The problem here is a mixed surface. The target, a matrixin-family metalloprotease from Streptomyces, offers exposed tryptophans and aliphatic side chains, but acidic residues sit among them and a strand edge lies open beside them. A binder has to bury grease, pair with backbone and handle negative charge, all within a small footprint. Everything below, structures and outcomes alike, is a structure prediction model's opinion of the interface; nothing has been measured at the bench.

Target sequence: MPHVAVNLIYVGWENFTTDDLAVVDAACWATRQVYWQIGFDMFGFDAYSIGVTDAQGYSYIDSDSEAQWLTSEWTIPGNAVDVFLVKSYVGPTAGLSPVKGTCNKYETWPSMTGAVVELVGPATNGVMPHEIGHYLGLDHDGDPANLMYRSVDAGGFTSVPLLTFGQSLTIAQHCFTTLP

The binder is a nanobody, numbered straight along its chain rather than by an antibody scheme. Starting sequence: QVQLVESGGGSVQAGGSLRLSCAASGNTSSIVYMGWFRQAPGKEREGVAALKTRDGSTYYADSVKGRFTVSLDNAKNTVYLQMNSLKPEDTALYYCAAEALEPSGVKYMKKIKDYWGQGTQVTVSA

This is the structural model for those sequences.
């Protein structure tokens, strides 16, 4: 089974509550369910933290430029998607990720070398896998039932969202995807 | 490295009380969360209560609010679960768990690592 490793980075660890940790656990499970339906194993989800002092206010993203700086300032070595968990993201968007994210996570600003995900309660179950999908090369999709539908950033799904065979081919080509 | 050892389990009649203890040893200064989980036969493990070691803030599952109290003795590196008004449905194997911040090898980052005790049995008879 093809697989992709994921790292979790809590930006400003002291700001996260036990409720927030439960939200992240649910989102990780939801991410695994979404990609499992097309035969991809999303795994690892090793957790890392940046303390509030070192995070310099990046727990609260006030612009897309801040999200870009965040991902370029901190990098975990290895072929895994770095998912930066933040307490808030300005506006209606609940995350940001490059479409077809770089294989070189040491690229400097303005390159975005990870995905940024706001914790938005149960809706995080859609946001996390959506932003990972962008990093792995997926554009938005026009089908409201598809994981990559544009409104996932503003809400959530009531059931496990769909991914197509064509989307699976795109993900399989990304450099962080390990084929059997 | 953190080691967790539970104690205080046992049998009690419905309406009774028990106090569970979890002694932490090793690199205890790295611990940022401690809590209790339980698993009844044929059921999935569920979170019961937790606390943040930095400020003492607590969290409780809805099924135990008002009956259970989690607390920490920093001098002994021991977390307690006071269980009052016990019901037969509280019967389970109770696990102590901790999350610790450990060196990651990445500048300004710590790895979050989970530690588990071996569990202590609580049995509540009707």
């Amino acid at each position: 089974m093809p697989h992709v490793a994921v790292n979790l980075i809590y930006v400003g660890w002291e700001n996260f509550t036990t409720d927030d940790l439960a939200v992240v656990d649910a989102a990780c499970w939801a991410t695994r369910q979404v990609y499992w339906q097309i035969g991809f194993d999303m795994f690892g989800f090793d957790a890392y933290s940046i303390g509030v002092t070192d995070a310099q206010g990046y727990s609260y993203i006030d612009s897309d430029s801040e999200a870009q700086w965040l991902t370029s300032e901190w990098t975990i070595p290895g072929n895994a998607v770095d998912v930066f968990l933040v307490k808030s993201y300005v506006g209606p968007t609940a995350g940001l990720s490059p479409v077809k994210g770089t294989c070189n996570k040491y690229e400097t600003w303005p390159s975005m070398t990870g995905a940024v995900v706001e914790l938005v309660g149960p809706a995080t179950n859609g946001v996390m896998p959506h932003e990972i999908g962008h990093y792995l090369g997926l554009d938005h999709d026009g089908d409201p039932a598809n994981l990559m539908y544009r409104s996932v950033d503003a809400g959530g799904f009531t059931s496990v969202p769909l991914l197509t065979f064509g989307q699976s081919l795109t993900i399989a080509q990304h450099c962080f995807t390990t084929l059997p | 490295q953190v080691q967790l050892v539970e104690s205080g389990g046992g049998s009690v009649q419905a309406g009774g009380s028990l106090r569970l203890s979890c002694a932490a040893s090793g690199n205890t200064s790295s611990i940022v969360y401690m809590g209790w989980f339980r698993q009844a036969p044929g059921k999935e493990r569920e979170g019961v209560a937790a606390l943040k070691t930095r400020d003492g803030s607590t969290y409780y599952a809805d099924s135990v609010k008002g009956r259970f109290t989690v607390s920490l003795d920093n001098a002994k590196n021991t977390v307690y679960l006071q269980m009052n008004s016990l019901k037969p449905e509280d019967t389970a194997l109770y696990y102590c768990a901790a999350e610790a911040l450990e060196p990651s090898g990445v500048k300004y980052m710590k790895k979050i690592k989970d530690y588990w005790g071996q569990g202590t049995q609580v049995t509540v008879s009707a």

In the starting model, the binder's CDR3 does most of the work. M109 sits among the target's I9, I50, W74 and I76. I112 covers Y10, W13, A47, Y48 and S49, and the backbones of K110 and I112 pair with those of the target's S49 and A47. CDR1 and CDR2 cover the helical side, around the target's W13, E14 and T18. Each round tests one swap or a small set against the current lead.

Round 1. Predicted binding after V32F is about the same, so V32 stays. This CDR1 residue rests on the target's W13, and F32 does too. Y33 loses its own contact with W13, and K52 its hydrogen bond to the backbone of E14. Perhaps the larger ring simply trades places with its neighbor on the tryptophan.

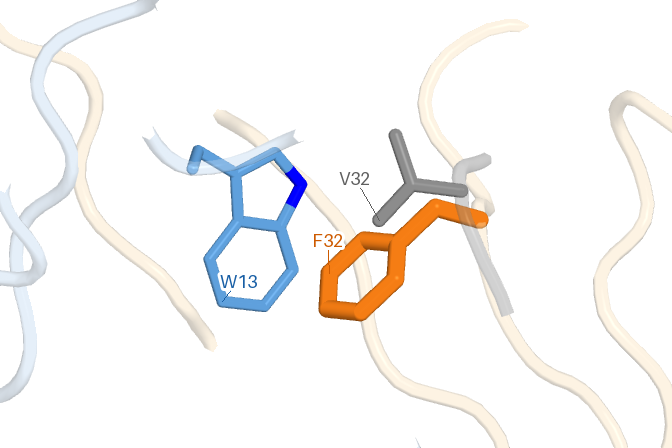
V32F in CDR1, with the old side chain gray, the new one orange and the target's W13 blue. Throughout, dashed lines are the polar contacts of just the one model drawn; only those that persist from model to model count as bonds in the text.

Round 2. Y33K on the binder: predicted binding down vs. the current lead, which keeps Y33. The tyrosine, also in CDR1, packs against the target's W13, T18 and L21 and hydrogen-bonds to the backbone of F16. The model cannot place K33 with any certainty. A likely reason is that a flexible charged chain is a poor substitute for an aromatic ring on this largely nonpolar patch.

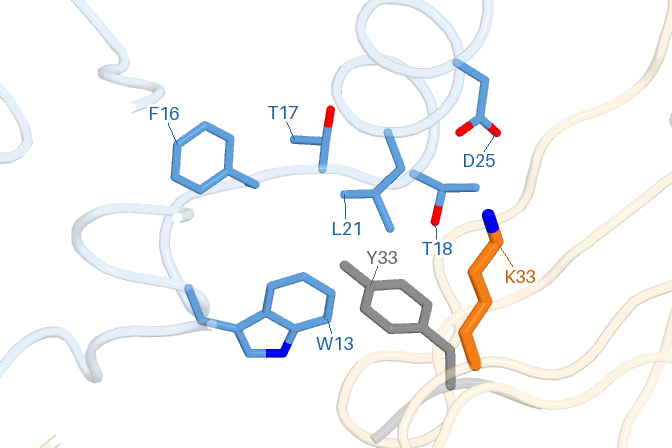
Y33K in CDR1, shown with the target's W13, F16, T17, T18, L21 and D25.

Round 3. When M109R is introduced into the current lead, predicted binding to the target is greatly weakened, and M109 stays. The methionine lies in CDR3, buried among the target's I9, I50, W74 and I76. R109 has no reliable position in the model. Arginine's charge is probably costly to bury among side chains that offer it no partner.

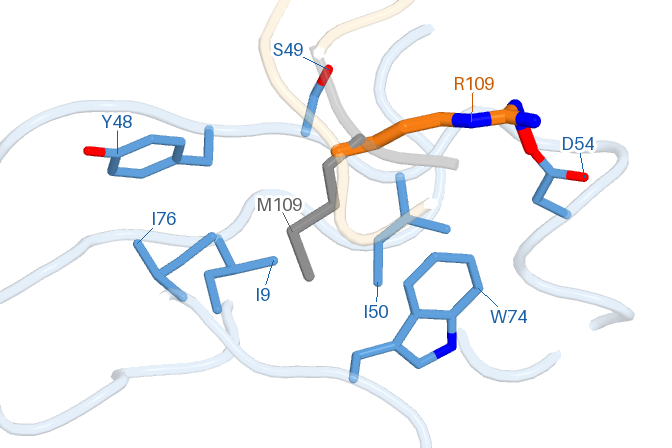
M109R in CDR3, shown with the target's I9, Y48, S49, I50, D54, W74 and I76.

Round 4. Predicted binding after V32S/Y33S/Y59F/M109R is weaker, and none of the four is kept. Before the swaps, V32 and Y33 cover the target's W13, Y59 in CDR2 leans on T18, and M109 fills its greasy pocket. Afterwards none of the four new side chains is placed confidently. M109R is already harmful by itself, so it may account for much of the loss, but this set cannot divide the blame.

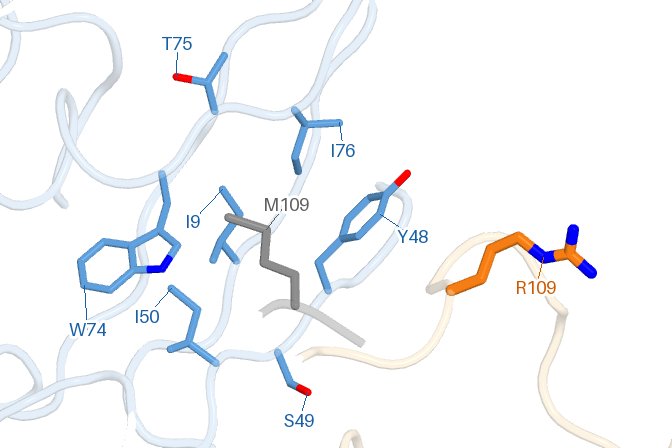
M109R from the four-swap variant, laid onto the earlier design's pose, with the target's I9, Y48, S49, I50, W74, T75 and I76.

Round 5. L101I on the binder: predicted binding down vs. the current lead, so L101 remains. This CDR3 leucine packs on the target's W13, while the model is unsure where I101 goes. The two side chains are equally greasy and differ only in where they branch, so shape is the likelier issue.

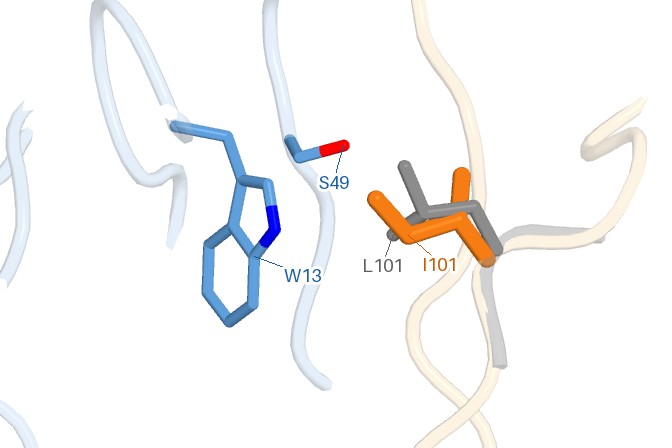
L101I in CDR3, shown with the target's W13 and S49.

Round 6. When Y108G is introduced into the current lead, predicted binding to the target is improved, and G108 is carried forward. Y108, in CDR3, lays its ring against the target's D54. G108 has no side chain and only grazes S49, I50, G51, D54 and W74. A bulky ring may gain little from a charged aspartate, so removing it could ease the fit of the loop.

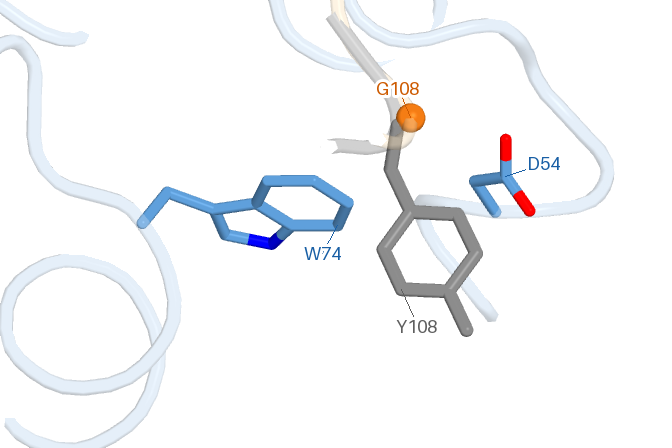
Y108G in CDR3, shown with the target's D54 and W74.

Round 7. Predicted binding after K52S is about the same, and K52 stays for now. In the current lead, this CDR2 lysine hydrogen-bonds to the backbone of the target's F16; S52 makes no lasting contact. That single bond, at the end of a long flexible chain, is probably worth little.

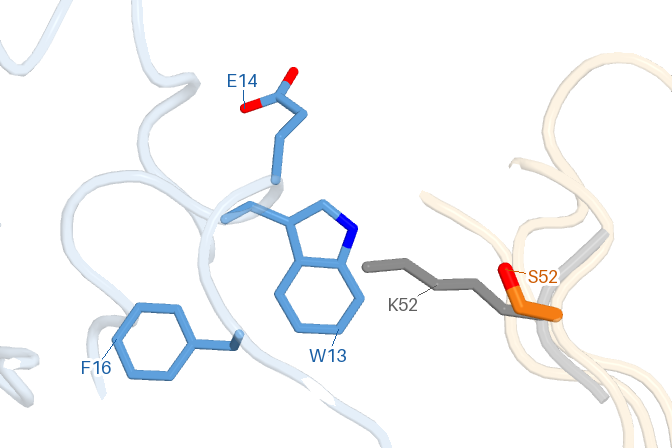
K52S in CDR2, shown with the target's W13, E14 and F16.

Round 8. K110V on the binder: predicted binding down vs. the current lead, which keeps K110. The CDR3 backbone still pairs with the target's S49 after the swap. K52 loses its hydrogen bond to the backbone of F16, yet removing K52 outright costs nothing noticeable in round 7. The contacts leave this drop unexplained.

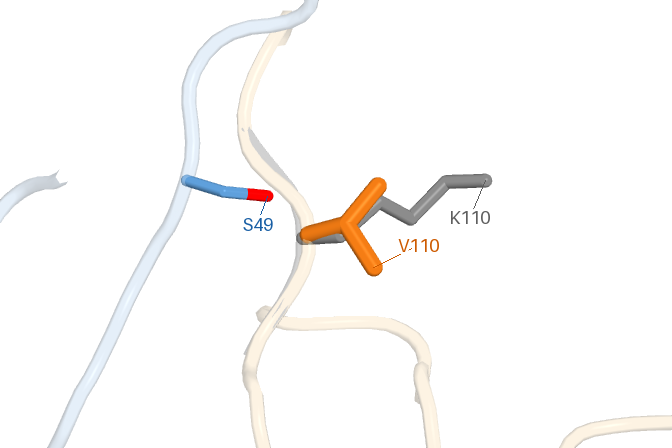
K110V in CDR3, shown with the target's S49.

Round 9. When Y59F/G108K/K110R/I112L is introduced into the current lead, predicted binding to the target is left essentially unchanged, and the set is not adopted. There are new contacts: K108 forms a salt bridge with the target's D54 and packs on W74, R110 forms one with E14, and the unchanged K107 forms one with E73. F59 touches T18 more lightly than Y59 does, and L112 keeps its backbone pairing with A47 but no longer packs on Y48 or S49. Gains and losses may cancel, though the set cannot show which swap does what.

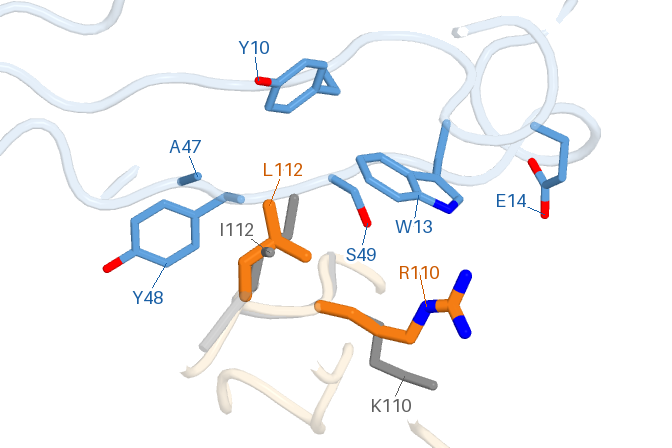
I112L and K110R in CDR3, shown with the target's Y10, W13, E14, A47, Y48 and S49.

Round 10. Predicted binding after T58V is about the same, and T58 stays. This CDR2 threonine only brushes the target's T18, and V58 loses even that. With so little contact to begin with, there is little to lose.

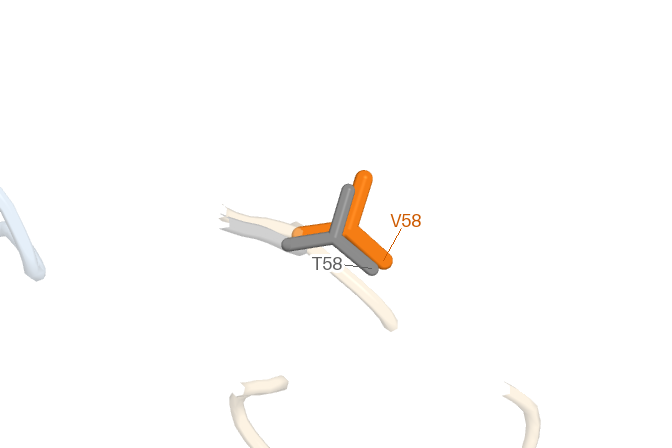
T58V in CDR2, where no target residue is close enough to be drawn.

Round 11. V32S/Y33H/K52S/V106R on the binder: predicted binding up vs. the current lead, by a large margin, and all four are carried forward. H33 packs on the target's W13, T18 and L21, where Y33 in this lead reaches only T18 and L21. R106, in CDR3, packs on W74 and hydrogen-bonds to the backbone of E73, W74 and T75; V106 merely skims T75 and P77. S32 and S52 touch the target lightly, but the unchanged S57 gains hydrogen bonds with T18 through both its backbone and its side chain. K52S is neutral alone in round 7; the other three are not separated, so the credit stays shared.

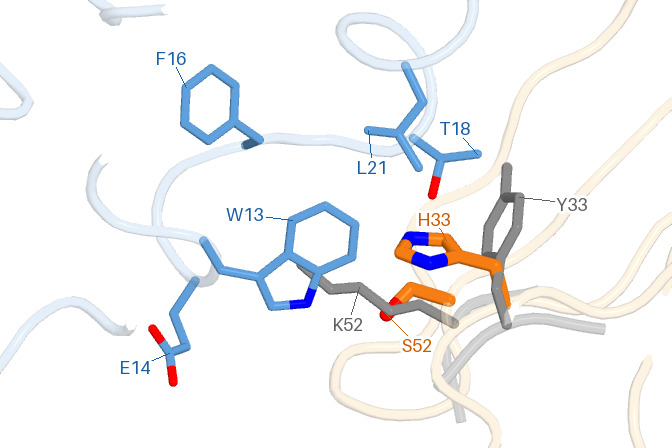
Y33H in CDR1 and K52S in CDR2, shown with the target's W13, E14, F16, T18 and L21.

Round 12. When Y59F is introduced into the current lead, predicted binding to the target is left essentially unchanged, and Y59 stays. The CDR2 tyrosine packs on the target's T18, D19 and A22; F59 keeps T18 and A22. The swap removes only a hydroxyl, so the aromatic ring probably does most of the work here.

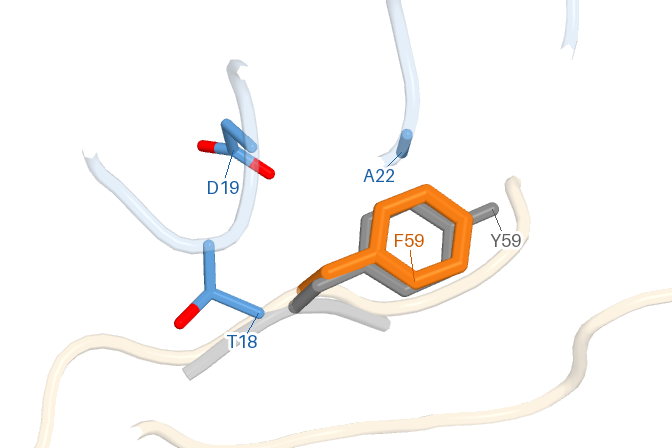
Y59F in CDR2, shown with the target's T18, D19 and A22.

Round 13. Predicted binding after D114R is stronger, and R114 is carried forward. D114, near the end of CDR3, has no steady contact with the target. R114 forms a salt bridge with the target's D25. Swapping a negative charge for a positive one near an aspartate is the probable source of the gain.

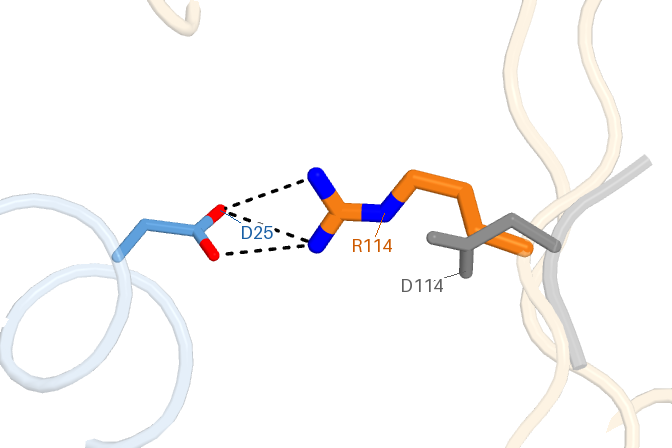
D114R in CDR3, shown with the target's D25.

Round 14. I112F on the binder: predicted binding down vs. the current lead, so I112 stays. F112 keeps every contact of the isoleucine, on the target's Y10, W13, A47, Y48 and S49, along with the backbone pairing to A47. H33 even gains a hydrogen bond to T18, and K111 packs on D46. The contact list shows no loss; the larger ring may simply fit this crowded spot less comfortably.

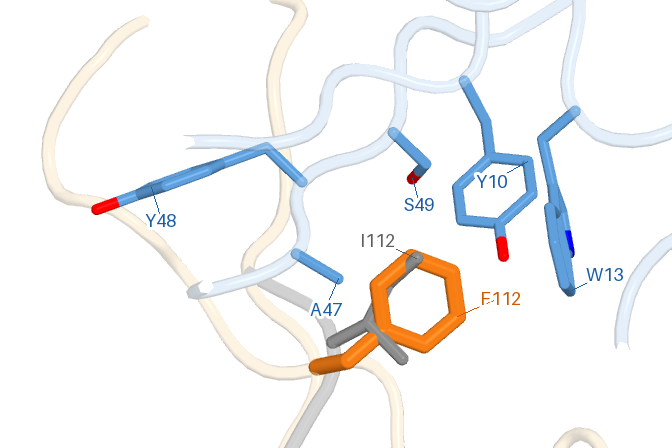
I112F in CDR3, shown with the target's Y10, W13, A47, Y48 and S49.

Round 15. When Y59F is introduced into the current lead, now carrying R114, predicted binding to the target is again left essentially unchanged. Y59 stays. As in round 12, the ring keeps the target's T18 and A22 and gives up D19, which again suggests that the hydroxyl matters little.

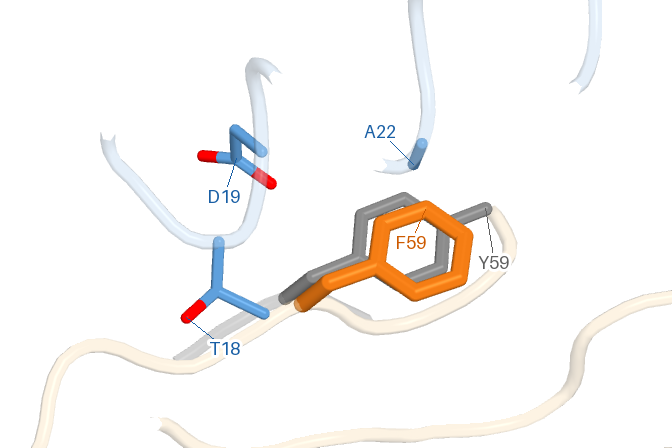
Y59F in CDR2, tested with R114 present, shown with the target's T18, D19 and A22.

Round 16. Predicted binding after S57A/Y59G/K111V/R114T is much weaker, and none of the set is kept. A57 loses the hydrogen bonds to the target's T18, G59 only grazes T18 and D19, and T114 has no salt bridge with D25. V111 still packs on Y48. Elsewhere, H33 no longer packs on T18, S52 loses its backbone hydrogen bond to T18, and R54 comes off E14. Losing polar, aromatic and charged contacts together plausibly explains the size of the drop, but not each swap's share.

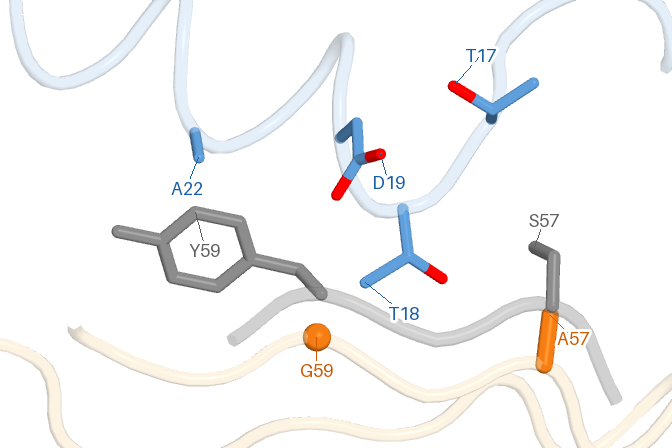
Y59G and S57A in CDR2, shown with the target's T17, T18, D19 and A22.

The last lead is therefore the one from round 13. It differs from the start by V32S, Y33H, K52S, V106R, Y108G and D114R, and its predicted binding is far better than the start's. Final sequence: QVQLVESGGGSVQAGGSLRLSCAASGNTSSISHMGWFRQAPGKEREGVAALSTRDGSTYYADSVKGRFTVSLDNAKNTVYLQMNSLKPEDTALYYCAAEALEPSGRKGMKKIKRYWGQGTQVTVSA

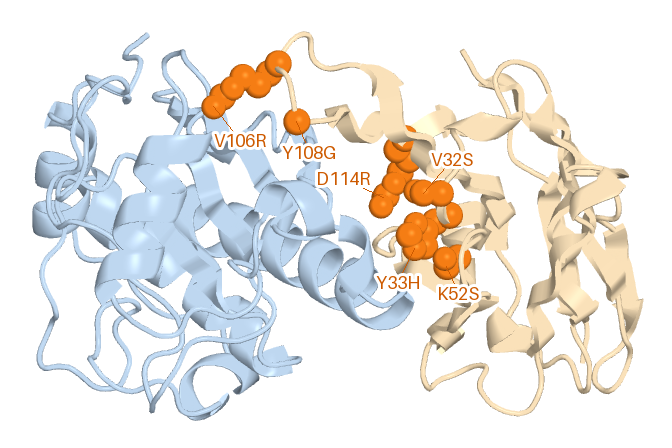
The whole final complex, with the target pale blue, the binder pale orange and the side chains that differ from the start as orange spheres.

What does this target want from a binder? The predictions favor a greasy CDR3 core: methionine at 109, leucine at 101 and isoleucine at 112, facing the target's W13, Y48, I50, W74 and I76. Arginine at 109 is the clearest thing to avoid. Isoleucine at 101 and phenylalanine at 112 also lose ground, while leucine at 112 is seen only within a neutral set. Lysine suits 110 better than valine does, for reasons the contacts do not reveal.

On the helical side, an aromatic ring serves 33, as tyrosine or histidine, and lysine there is disfavored. At 59, tyrosine and phenylalanine are interchangeable. Serine at 57 looks useful for its hydrogen bonds to T18, though its loss is tested only alongside others. Positions 52 and 58 are forgiving.

Charge pays where it has a partner: arginine at 114 meets D25, and arginine at 106 probably helps near E73 and W74, though it arrives with three other swaps. At 108, glycine is favored over tyrosine. The broad lesson is to put positive charge beside the target's acids, keep it out of the greasy pocket, and not assume that a bigger side chain or a longer contact list means stronger predicted binding.